# Supplementary Note: Interface Substitutions in a Three-Helix Minibinder against a Chloroflexota LysM Domain

The target is a LysM peptidoglycan-binding domain-containing protein from Chloroflexota; LysM domains are known for recognizing cell-wall glycans.

Target sequence: MSAVPKAEPAKAEHKPAAAQPAAVHETAARMYEVKPGDSLSKIALEVYGNAGRWPEIFEANKDQISNPNMIHPGQKLRIP

Starting minibinder sequence: LSKEEITEIGANIAQFYFENELFEDALNFILLIVSILKKKGYYEEAKDFESMRMYILREAIKKAAAQ

Backbone model:
């Protein structure tokens, strides 16, 4: 008669719950804080090295800007 | 003119036309910038301006369809 007690190799070695839902699940999106004197084309030059990509920034932020000239310092723009 | 200057000036002017709803002027101006960029060998930047032109064209069509 053999009783096989439960083996209990307790090992809890994953800590931390990244319970915070990965605040940044970025699919390459970044946030950029508008500075005085910025325009979308200047921002595109800085973040992409190419001012010609400003439409990508405009399209990604249509929820907060309806016209490219309506950005203001302190505004946070999504950079796709 | 450097690559950065051409693209920055060109993009700024194209954006100015777009934000004032001067779509035909924007589309024609971008063709000029594409020609300049290609002549100087800046083909990646020219592709980005070509994409910008298509974006502006689509926006102009959407606005016309909305009356």
């Amino acid at each position: 008669m053999s009783a096989v007690p439960k083996a209990e190799p307790a090992k809890a070695e994953h800590k931390p719950a990244a319970a915070q839902p990965a605040a940044v699940h970025e699919t390459a999106a970044r946030m950029y804080e508008v500075k005085p004197g910025d325009s979308l084309s200047k921002i595109a030059l800085e973040v992409y090295g190419n001012a010609g990509r400003w439409p990508e920034i405009f399209e990604a932020n249509k929820d907060q800007i309806s016209n490219p000239n309506m950005i203001h310092p302190g505004q946070k723009l999504r950079i796709p | 003119l450097s690559k950065e200057e051409i693209t920055e000036i060109g993009a700024n002017i194209a954006q100015f036309y777009f934000e004032n709803e001067l779509f035909e002027d924007a589309l024609n101006f971008i063709l000029l910038i594409v020609s300049i960029l290609k002549k100087k060998g800046y083909y990646e930047e020219a592709k980005d301006f070509e994409s910008m032109r298509m974006y502006i064209l689509r926006e102009a069509i959407k606005k016309a369809a909305a009356q």

## The site and the starting contacts

Every structure and every outcome below is computed, not measured, and whether any of these designs binds in reality is unknown.

The site joins two kinds of surface on the target. Helical residues supply a largely nonpolar area, with Leu40, Leu45, Trp54, Pro55 and Phe58, edged by Ser41, Lys42 and Glu59. Loops supply a more polar rim: Ser39, the stretch from Gly49 to Arg53, Lys62, and Asn67 to Asn69.

The binder meets this site with helices 1 and 3. On helix 1, Glu8 lies against target Leu45, Ala11 against Ala51, Gln15 against Trp54 and Pro68, and Phe18 against Trp54, Phe58 and Pro68, while Glu19 reaches the Asn67–Asn69 loop. On helix 3, Asp48 hydrogen-bonds to target Asn50, Met52 covers Gly52, Trp54 and Pro55, and Tyr55 covers Pro55, Phe58 and Glu59. Binder Glu59 sits between target Lys62, with which it forms a salt bridge, and target Glu59, whose charge it shares.

Each step is compared with the current lead, which at first is the starting design.

## Helix 1 against Trp54, Ala51 and the Asn67–Asn69 loop

Step 1 combines Gln15Trp and Glu45Ser. The Gln15 side chain hydrogen-bonds to the backbone of target Ser41 and packs against Trp54 and Pro68; Glu45, on helix 3, has no steady target contact. The pair is predicted to impair binding severely, so the lead is unchanged. The model finds no reliable placement for the variant. A likely contributor is the bulk of tryptophan at a position already close to the target, though the pair was not separated.

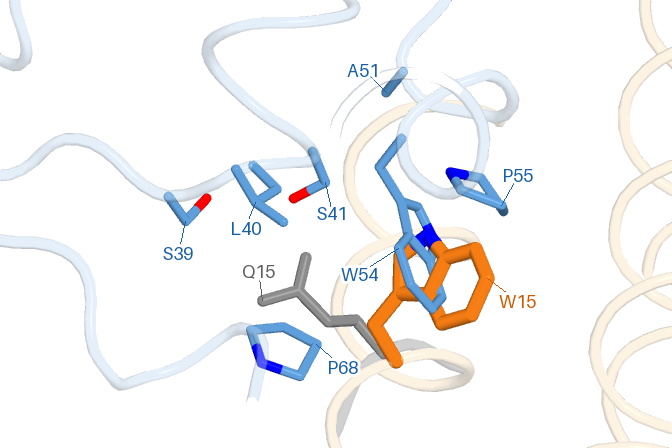
Gln15Trp laid onto the earlier design's pose, near target Ser41, Trp54 and Pro68, with the old side chain in gray, the new one in orange and target residues in blue. The close-ups each come from a single predicted structure, whose polar contacts are dashed; only those that persist from model to model count as bonds in the text.

Step 2 joins Glu19Asn to Met52Leu. Glu19 hydrogen-bonds through its backbone to target Asn67 and through its side chain to the backbone of Asn69, and it packs on Pro68 and Asn69. Met52 rests on Gly52, Trp54 and Pro55. Together the substitutions are computed to be unfavorable, and the lead stands. With no dependable pose to inspect, the contacts cannot show which change matters more.

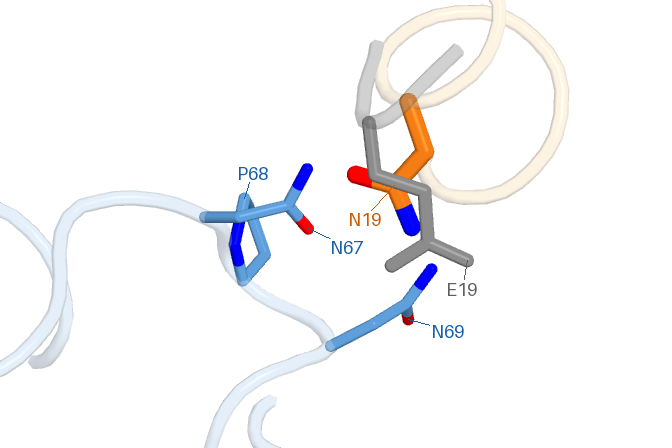
Glu19Asn beside target Asn67, Pro68 and Asn69.

Step 3 pairs Leu1Met with Ala11Lys. Leu1 lies in a loop without steady target contact, whereas Ala11 packs on target Ala51. Predicted affinity falls sharply, and neither change is kept. The complex is no longer modelled with confidence. Lysine is long and charged where alanine was small and nonpolar, which probably suits this close contact poorly.

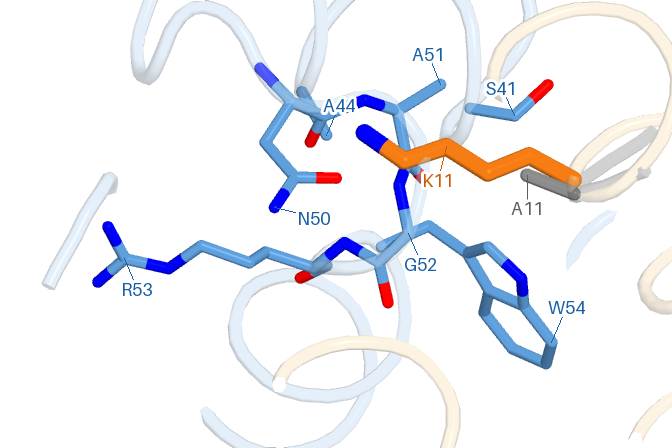
Ala11Lys laid onto the earlier design's pose, near target Ser41, Asn50, Ala51 and Trp54.

Step 4 is a single substitution, Glu19Ala, at the residue that bonds to Asn67 and Asn69 and packs on Pro68. Predicted binding is essentially unchanged, and the current lead keeps Glu19. Ala19 still packs on Pro68 and Asn69, and binder Gln15 gains a hydrogen bond to Asn69. That new bond may offset those lost with glutamate.

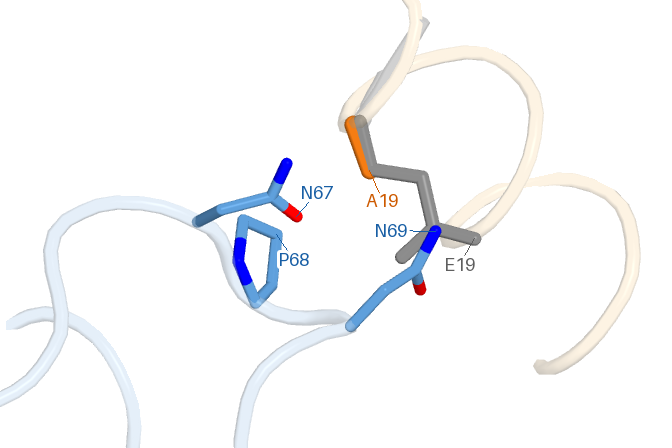
Glu19Ala beside target Asn67, Pro68 and Asn69.

Step 5 brings Ala11Val and Ala14Glu together. Ala11 packs on target Ala51; Ala14 only grazes Trp54. The double variant is computed to be strongly unfavorable and is not carried forward. Again no trustworthy pose emerges. Added bulk at position 11 and a charge near the Trp54 ring are both plausible causes, and the step cannot tell them apart.

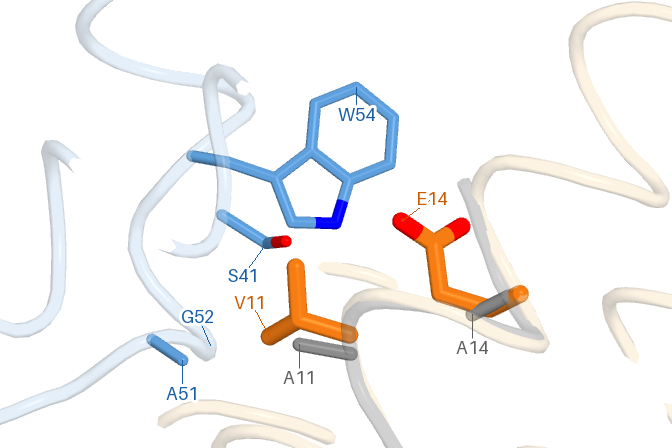
Ala11Val and Ala14Glu laid onto the earlier design's pose, near target Ser41, Ala51, Gly52 and Trp54.

## The Leu45 edge and the Asn50 loop

Step 6 combines Thr7Gln and Glu8Leu, near the start of helix 1. Thr7 makes only slight contact with target Ala51, and Glu8 packs on Leu45. The pair is predicted to improve binding, and both substitutions enter the current lead. Gln7 hydrogen-bonds to Asn50 and to the backbone of Ala51, while Leu8 packs on Ser41, Lys42 and Leu45. Binder Glu4 also reaches Leu45, and the backbone of Ala11 bonds to Ser41. A nonpolar side chain plausibly suits Leu45 better than a charged one, but the share owed to each change is unresolved.

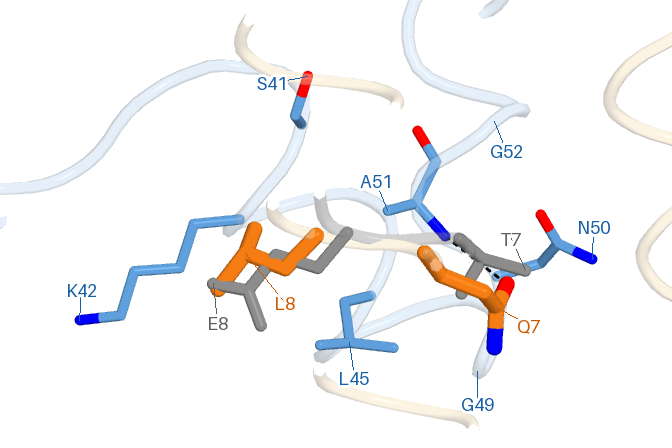
Thr7Gln and Glu8Leu near target Ser41, Lys42, Leu45, Asn50 and Ala51.

Step 7 makes Leu8Lys and Asp48Gln in that lead. Leu8 covers Ser41, Lys42 and Leu45; Asp48 hydrogen-bonds to Asn50 and packs on Asn50 and Arg53. Predicted affinity falls, and the lead retains Leu8 and Asp48. Lys8 keeps only Leu45, and Gln48 keeps its bond to Asn50 but not its packing. Gln7 loses its contacts with Asn50, although Gln15 gains some with Leu40. Placing a positive charge near target Lys42 is one likely penalty.

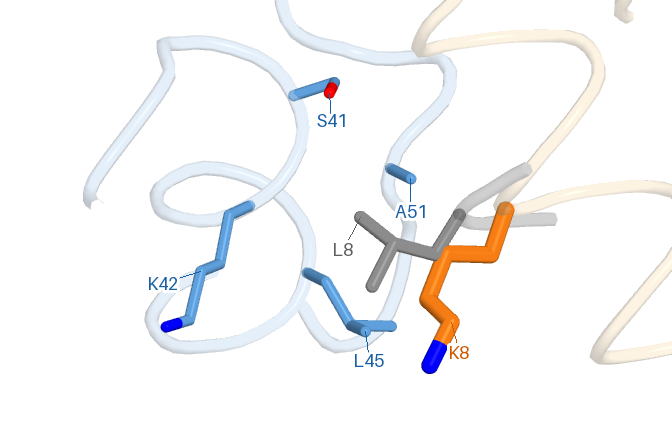
Leu8Lys near target Ser41, Lys42, Leu45 and Ala51.

## From the Asn67–Asn69 loop across Trp54 to Glu59

Step 8 pairs Gln15Phe with Glu19Asp. In the lead, the Gln15 side chain bonds to both the side chain and the backbone of Ser41 and packs on Trp54 and Pro68; Glu19 holds the Asn67–Asn69 loop as before. The combination is predicted to impair binding badly, leaving the lead as it was. No convincing pose remains. A rigid aromatic ring may fit poorly at position 15, but the accompanying change at 19 prevents a firm assignment.

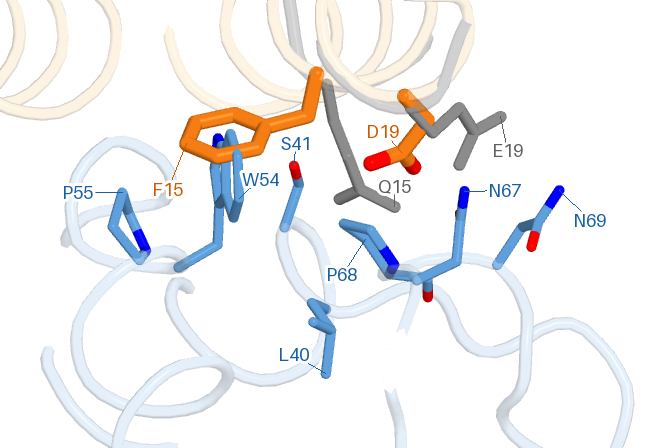
Gln15Phe and Glu19Asp laid onto the earlier design's pose, near target Ser41, Trp54, Asn67, Pro68 and Asn69.

Step 9 introduces Met52Ser and Tyr55Phe on helix 3. Met52 packs on Gly52, Trp54 and Pro55; Tyr55 packs on Pro55 and Glu59 and hydrogen-bonds to Glu59. The outcome is strongly unfavorable by prediction, and both original residues stay. Ser52 touches only Pro55, and Phe55 gains Phe58 but has no hydrogen bond to Glu59. Several helix 1 hydrogen bonds, to Ser39 and Ser41, vanish too. Lost nonpolar cover at position 52 probably contributes.

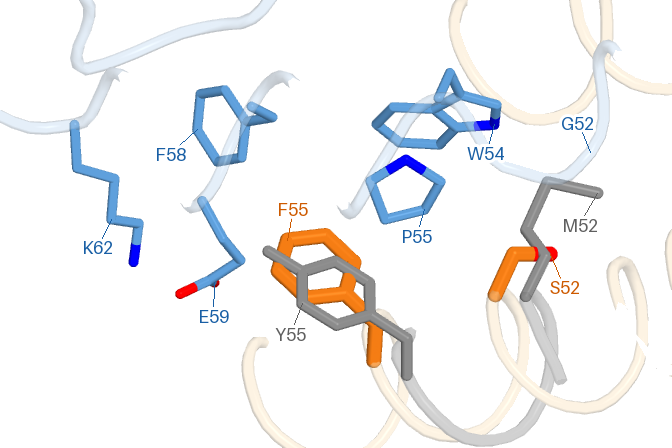
Met52Ser and Tyr55Phe near target Gly52, Trp54, Pro55, Phe58 and Glu59.

Step 10 is Glu19Ala again, now in the lead that carries Gln7 and Leu8. Glu19 makes the same contacts with Asn67, Pro68 and Asn69 as in the starting design. This time the substitution is predicted to improve binding by a large margin, and Ala19 joins the lead. It still packs on Pro68 and Asn69, while the Gln15 side chain gains hydrogen bonds to Asn69 and to the backbone of Pro68; Gln7 loses its bond to Asn50. A small nonpolar residue evidently suffices here in the model, but the contacts do not explain why the gain is so much larger than in step 4.

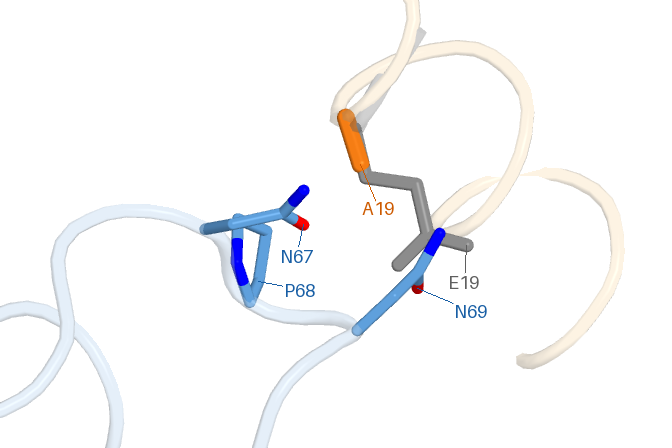
Glu19Ala beside target Asn67, Pro68 and Asn69.

Step 11 tests Phe16Tyr alone. Phe16 has only marginal contact with target Asn69. The computed result is neutral, and phenylalanine remains. Tyr16 has the same marginal contact, in keeping with a position at the fringe of the interface.

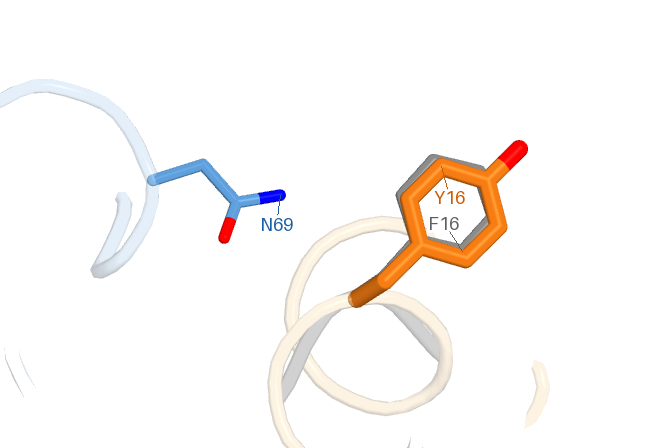
Phe16Tyr near target Asn69.

Step 12 changes Tyr55 to tryptophan, Tyr55Trp. The tyrosine packs on Pro55 and Glu59 and hydrogen-bonds to Glu59. No meaningful shift in affinity is predicted, and the lead keeps tyrosine. Trp55 preserves the hydrogen bond and also packs on Trp54 and Phe58, but binder Phe18 loses Phe58. The larger ring's added contact may simply be offset by that loss.

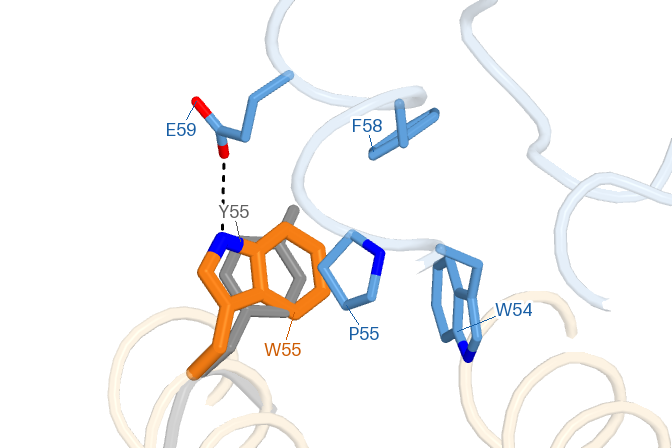
Tyr55Trp near target Trp54, Pro55, Phe58 and Glu59.

## The two flanks and the Trp54–Pro68 surface

Step 13 combines Leu8Ser and Asp48Glu. Leu8 now packs on Ser41 and Lys42, and Asp48 bonds to Asn50 and packs on Asn50 and Arg53. The pair is computed to be unfavorable and is set aside. Ser8 has only faint contact with the target, and Glu48 keeps the packing but loses the hydrogen bond and comes near target Glu56. Weaker nonpolar contact and like-charge repulsion could both play a part.

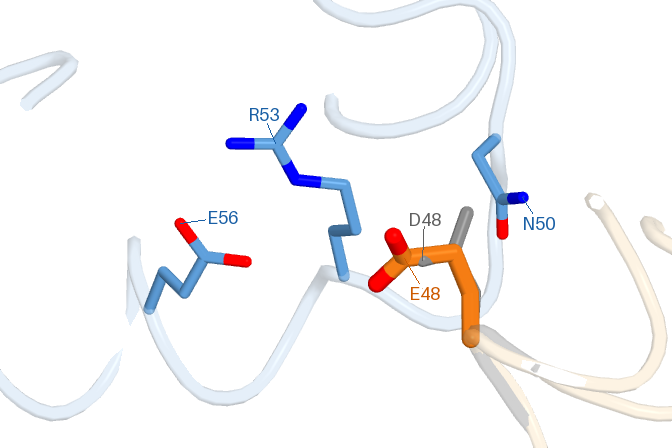
Asp48Glu near target Asn50, Arg53 and Glu56.

Step 14 joins Ala19Leu and Met52Phe. Ala19 packs on Pro68 and Asn69; Met52 packs on Gly52, Trp54 and Pro55. Binding is predicted to suffer heavily, so Ala19 and Met52 persist. Leu19 no longer packs on Asn69, Phe52 no longer packs on Gly52, and the hydrogen bonds from Ala11 and Gln15 to Ser41 disappear. Extra size at one or both positions may disturb the fit.

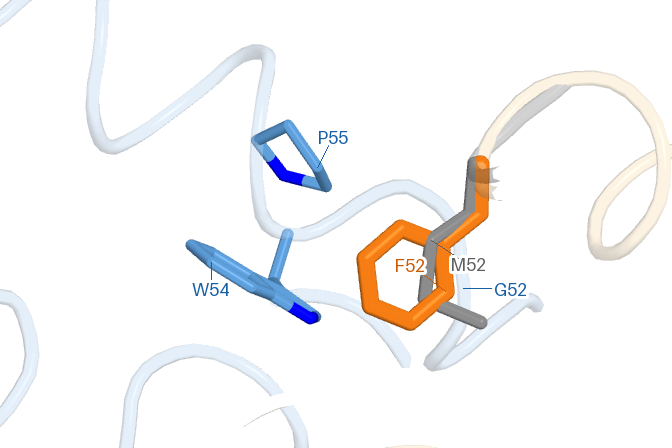
Met52Phe near target Gly52, Trp54 and Pro55, with the old binder laid onto the new pose.

Step 15 pairs Phe18Val with Asp48Gln. Phe18 packs on Trp54, Phe58 and Pro68, while Asp48 holds Asn50 and Arg53. Predicted affinity drops, and the lead does not change. Val18 reaches only Trp54, and Gln48 packs without its hydrogen bond, despite a new backbone bond from Ala19 to Asn67. The smaller, nonaromatic side chain at 18 is a likely part of the loss.

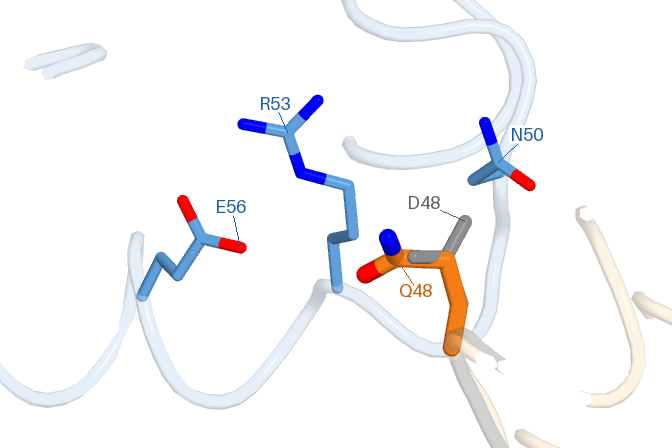
Asp48Gln near target Asn50, Arg53 and Glu56.

Step 16 is Tyr55Ile alone, replacing the ring that packs on Pro55 and Glu59 and bonds to Glu59. It is predicted to impair binding greatly, and Tyr55 is retained. The variant gives no well-defined pose. Isoleucine has neither an aromatic ring nor a hydrogen-bonding group, and since tryptophan has both and is tolerated, that is the probable reason.

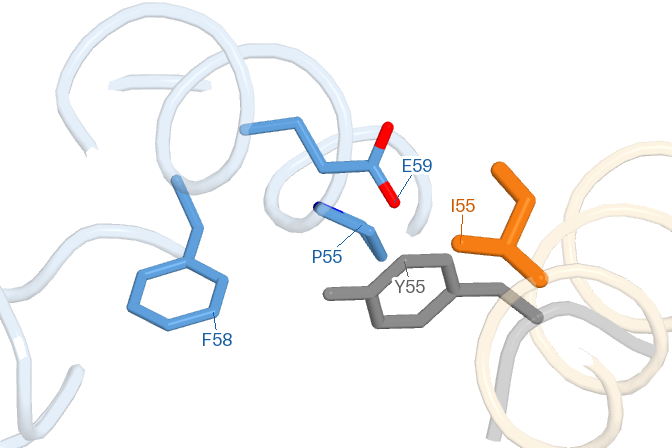
Tyr55Ile near target Pro55, Phe58 and Glu59.

Step 17 is Leu8Trp alone, at the residue packing on Ser41 and Lys42. Predicted affinity falls steeply, and leucine stays. Trp8 packs on the same two residues, while Phe18 loses Phe58. These contacts account poorly for so large a loss; tryptophan's bulk is a tentative explanation.

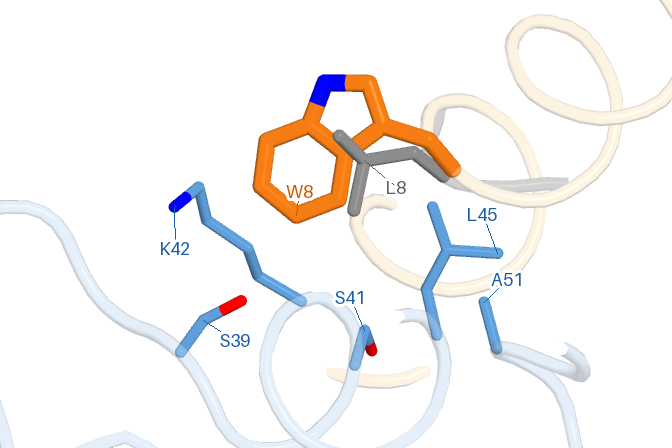
Leu8Trp near target Ser41, Lys42, Leu45 and Ala51.

## The middle of helix 1 and the Asn50 contact

Step 18 combines Gln15Met and Phe16Tyr. The Gln15 side chain bonds to Ser41, Asn69 and the backbones of Ser41 and Pro68, and packs on Trp54; Phe16 barely meets Asn69. The pair is predicted to improve binding, and both substitutions are carried forward. Met15 packs on Leu40, Ser41, Trp54, Pro68 and Asn69, and its backbone bonds to Asn69. Leu8 regains Leu45, though Ala11 loses its bond to Ser41. Because Phe16Tyr alone was neutral in this same lead, Met15 is the likelier source of the gain, perhaps because a flexible nonpolar chain suits this surface.

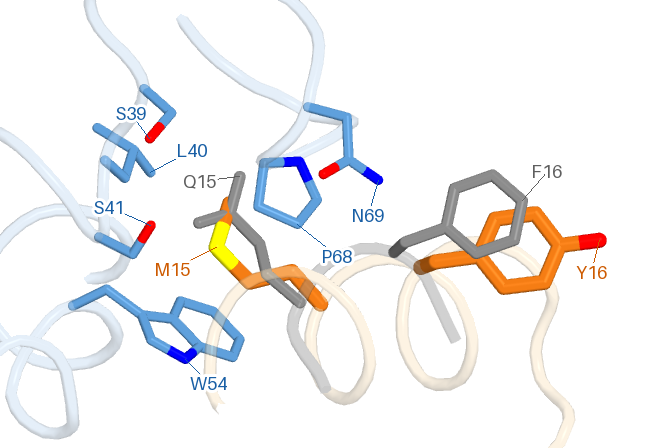
Gln15Met and Phe16Tyr near target Leu40, Ser41, Trp54, Pro68 and Asn69.

Step 19 brings together Ala11Lys and Asp48Glu. Ala11 packs on Ala51; Asp48 bonds to Asn50 and packs on Asn50 and Arg53. The pair is computed to be highly unfavorable, and the lead is unaltered. The model cannot place the variant with confidence. A long charged chain at position 11 is again a plausible problem, with the effect of Glu48 unresolved.

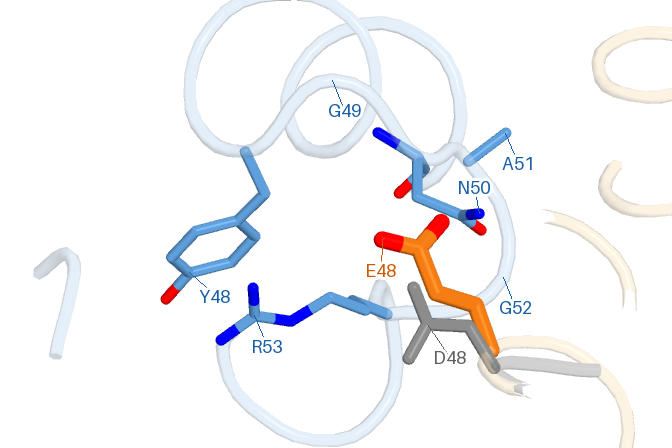
Asp48Glu laid onto the earlier design's pose, near target Asn50, Ala51 and Arg53.

## What this target wants from a binder

The best design overall is the lead from step 18, which carries Thr7Gln, Glu8Leu, Gln15Met, Phe16Tyr and Glu19Ala. Its predicted binding is far better than that of the starting design.

Final design sequence: LSKEEIQLIGANIAMYYFANELFEDALNFILLIVSILKKKGYYEEAKDFESMRMYILREAIKKAAAQ

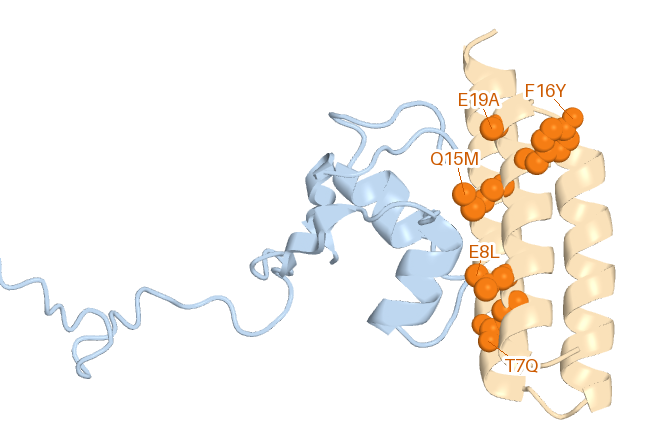
The whole final complex, with the target in pale blue, the binder in pale orange and the side chains that differ from the start as orange spheres.

The predictions favor a nonpolar helix 1 face across Leu45, Trp54 and Pro68. Position 8 favors leucine: lysine and serine fare worse in pairs, and tryptophan does so alone. Position 15 favors methionine over glutamine, while both variants with a large aromatic there fail. Position 18 appears to need phenylalanine's broad contact, though valine was tried only alongside another change. Position 19 favors alanine, with a benefit that depends on the rest of the design. Position 11 is best left as alanine, since every pair that enlarges it does badly.

On helix 3, position 55 favors an aromatic side chain that can also hydrogen-bond to target Glu59; tyrosine and tryptophan are predicted to serve equally well. Methionine at 52 and aspartate at 48 are the safest choices, but their replacements were tested only in combinations, so their individual worth remains uncertain. Position 16 tolerates either phenylalanine or tyrosine.

What the predictions advise against is bulk or charge beside Ala51, positive charge near Lys42, large rings at positions 8 and 15, and loss of the aromatic ring facing Pro55 and Glu59.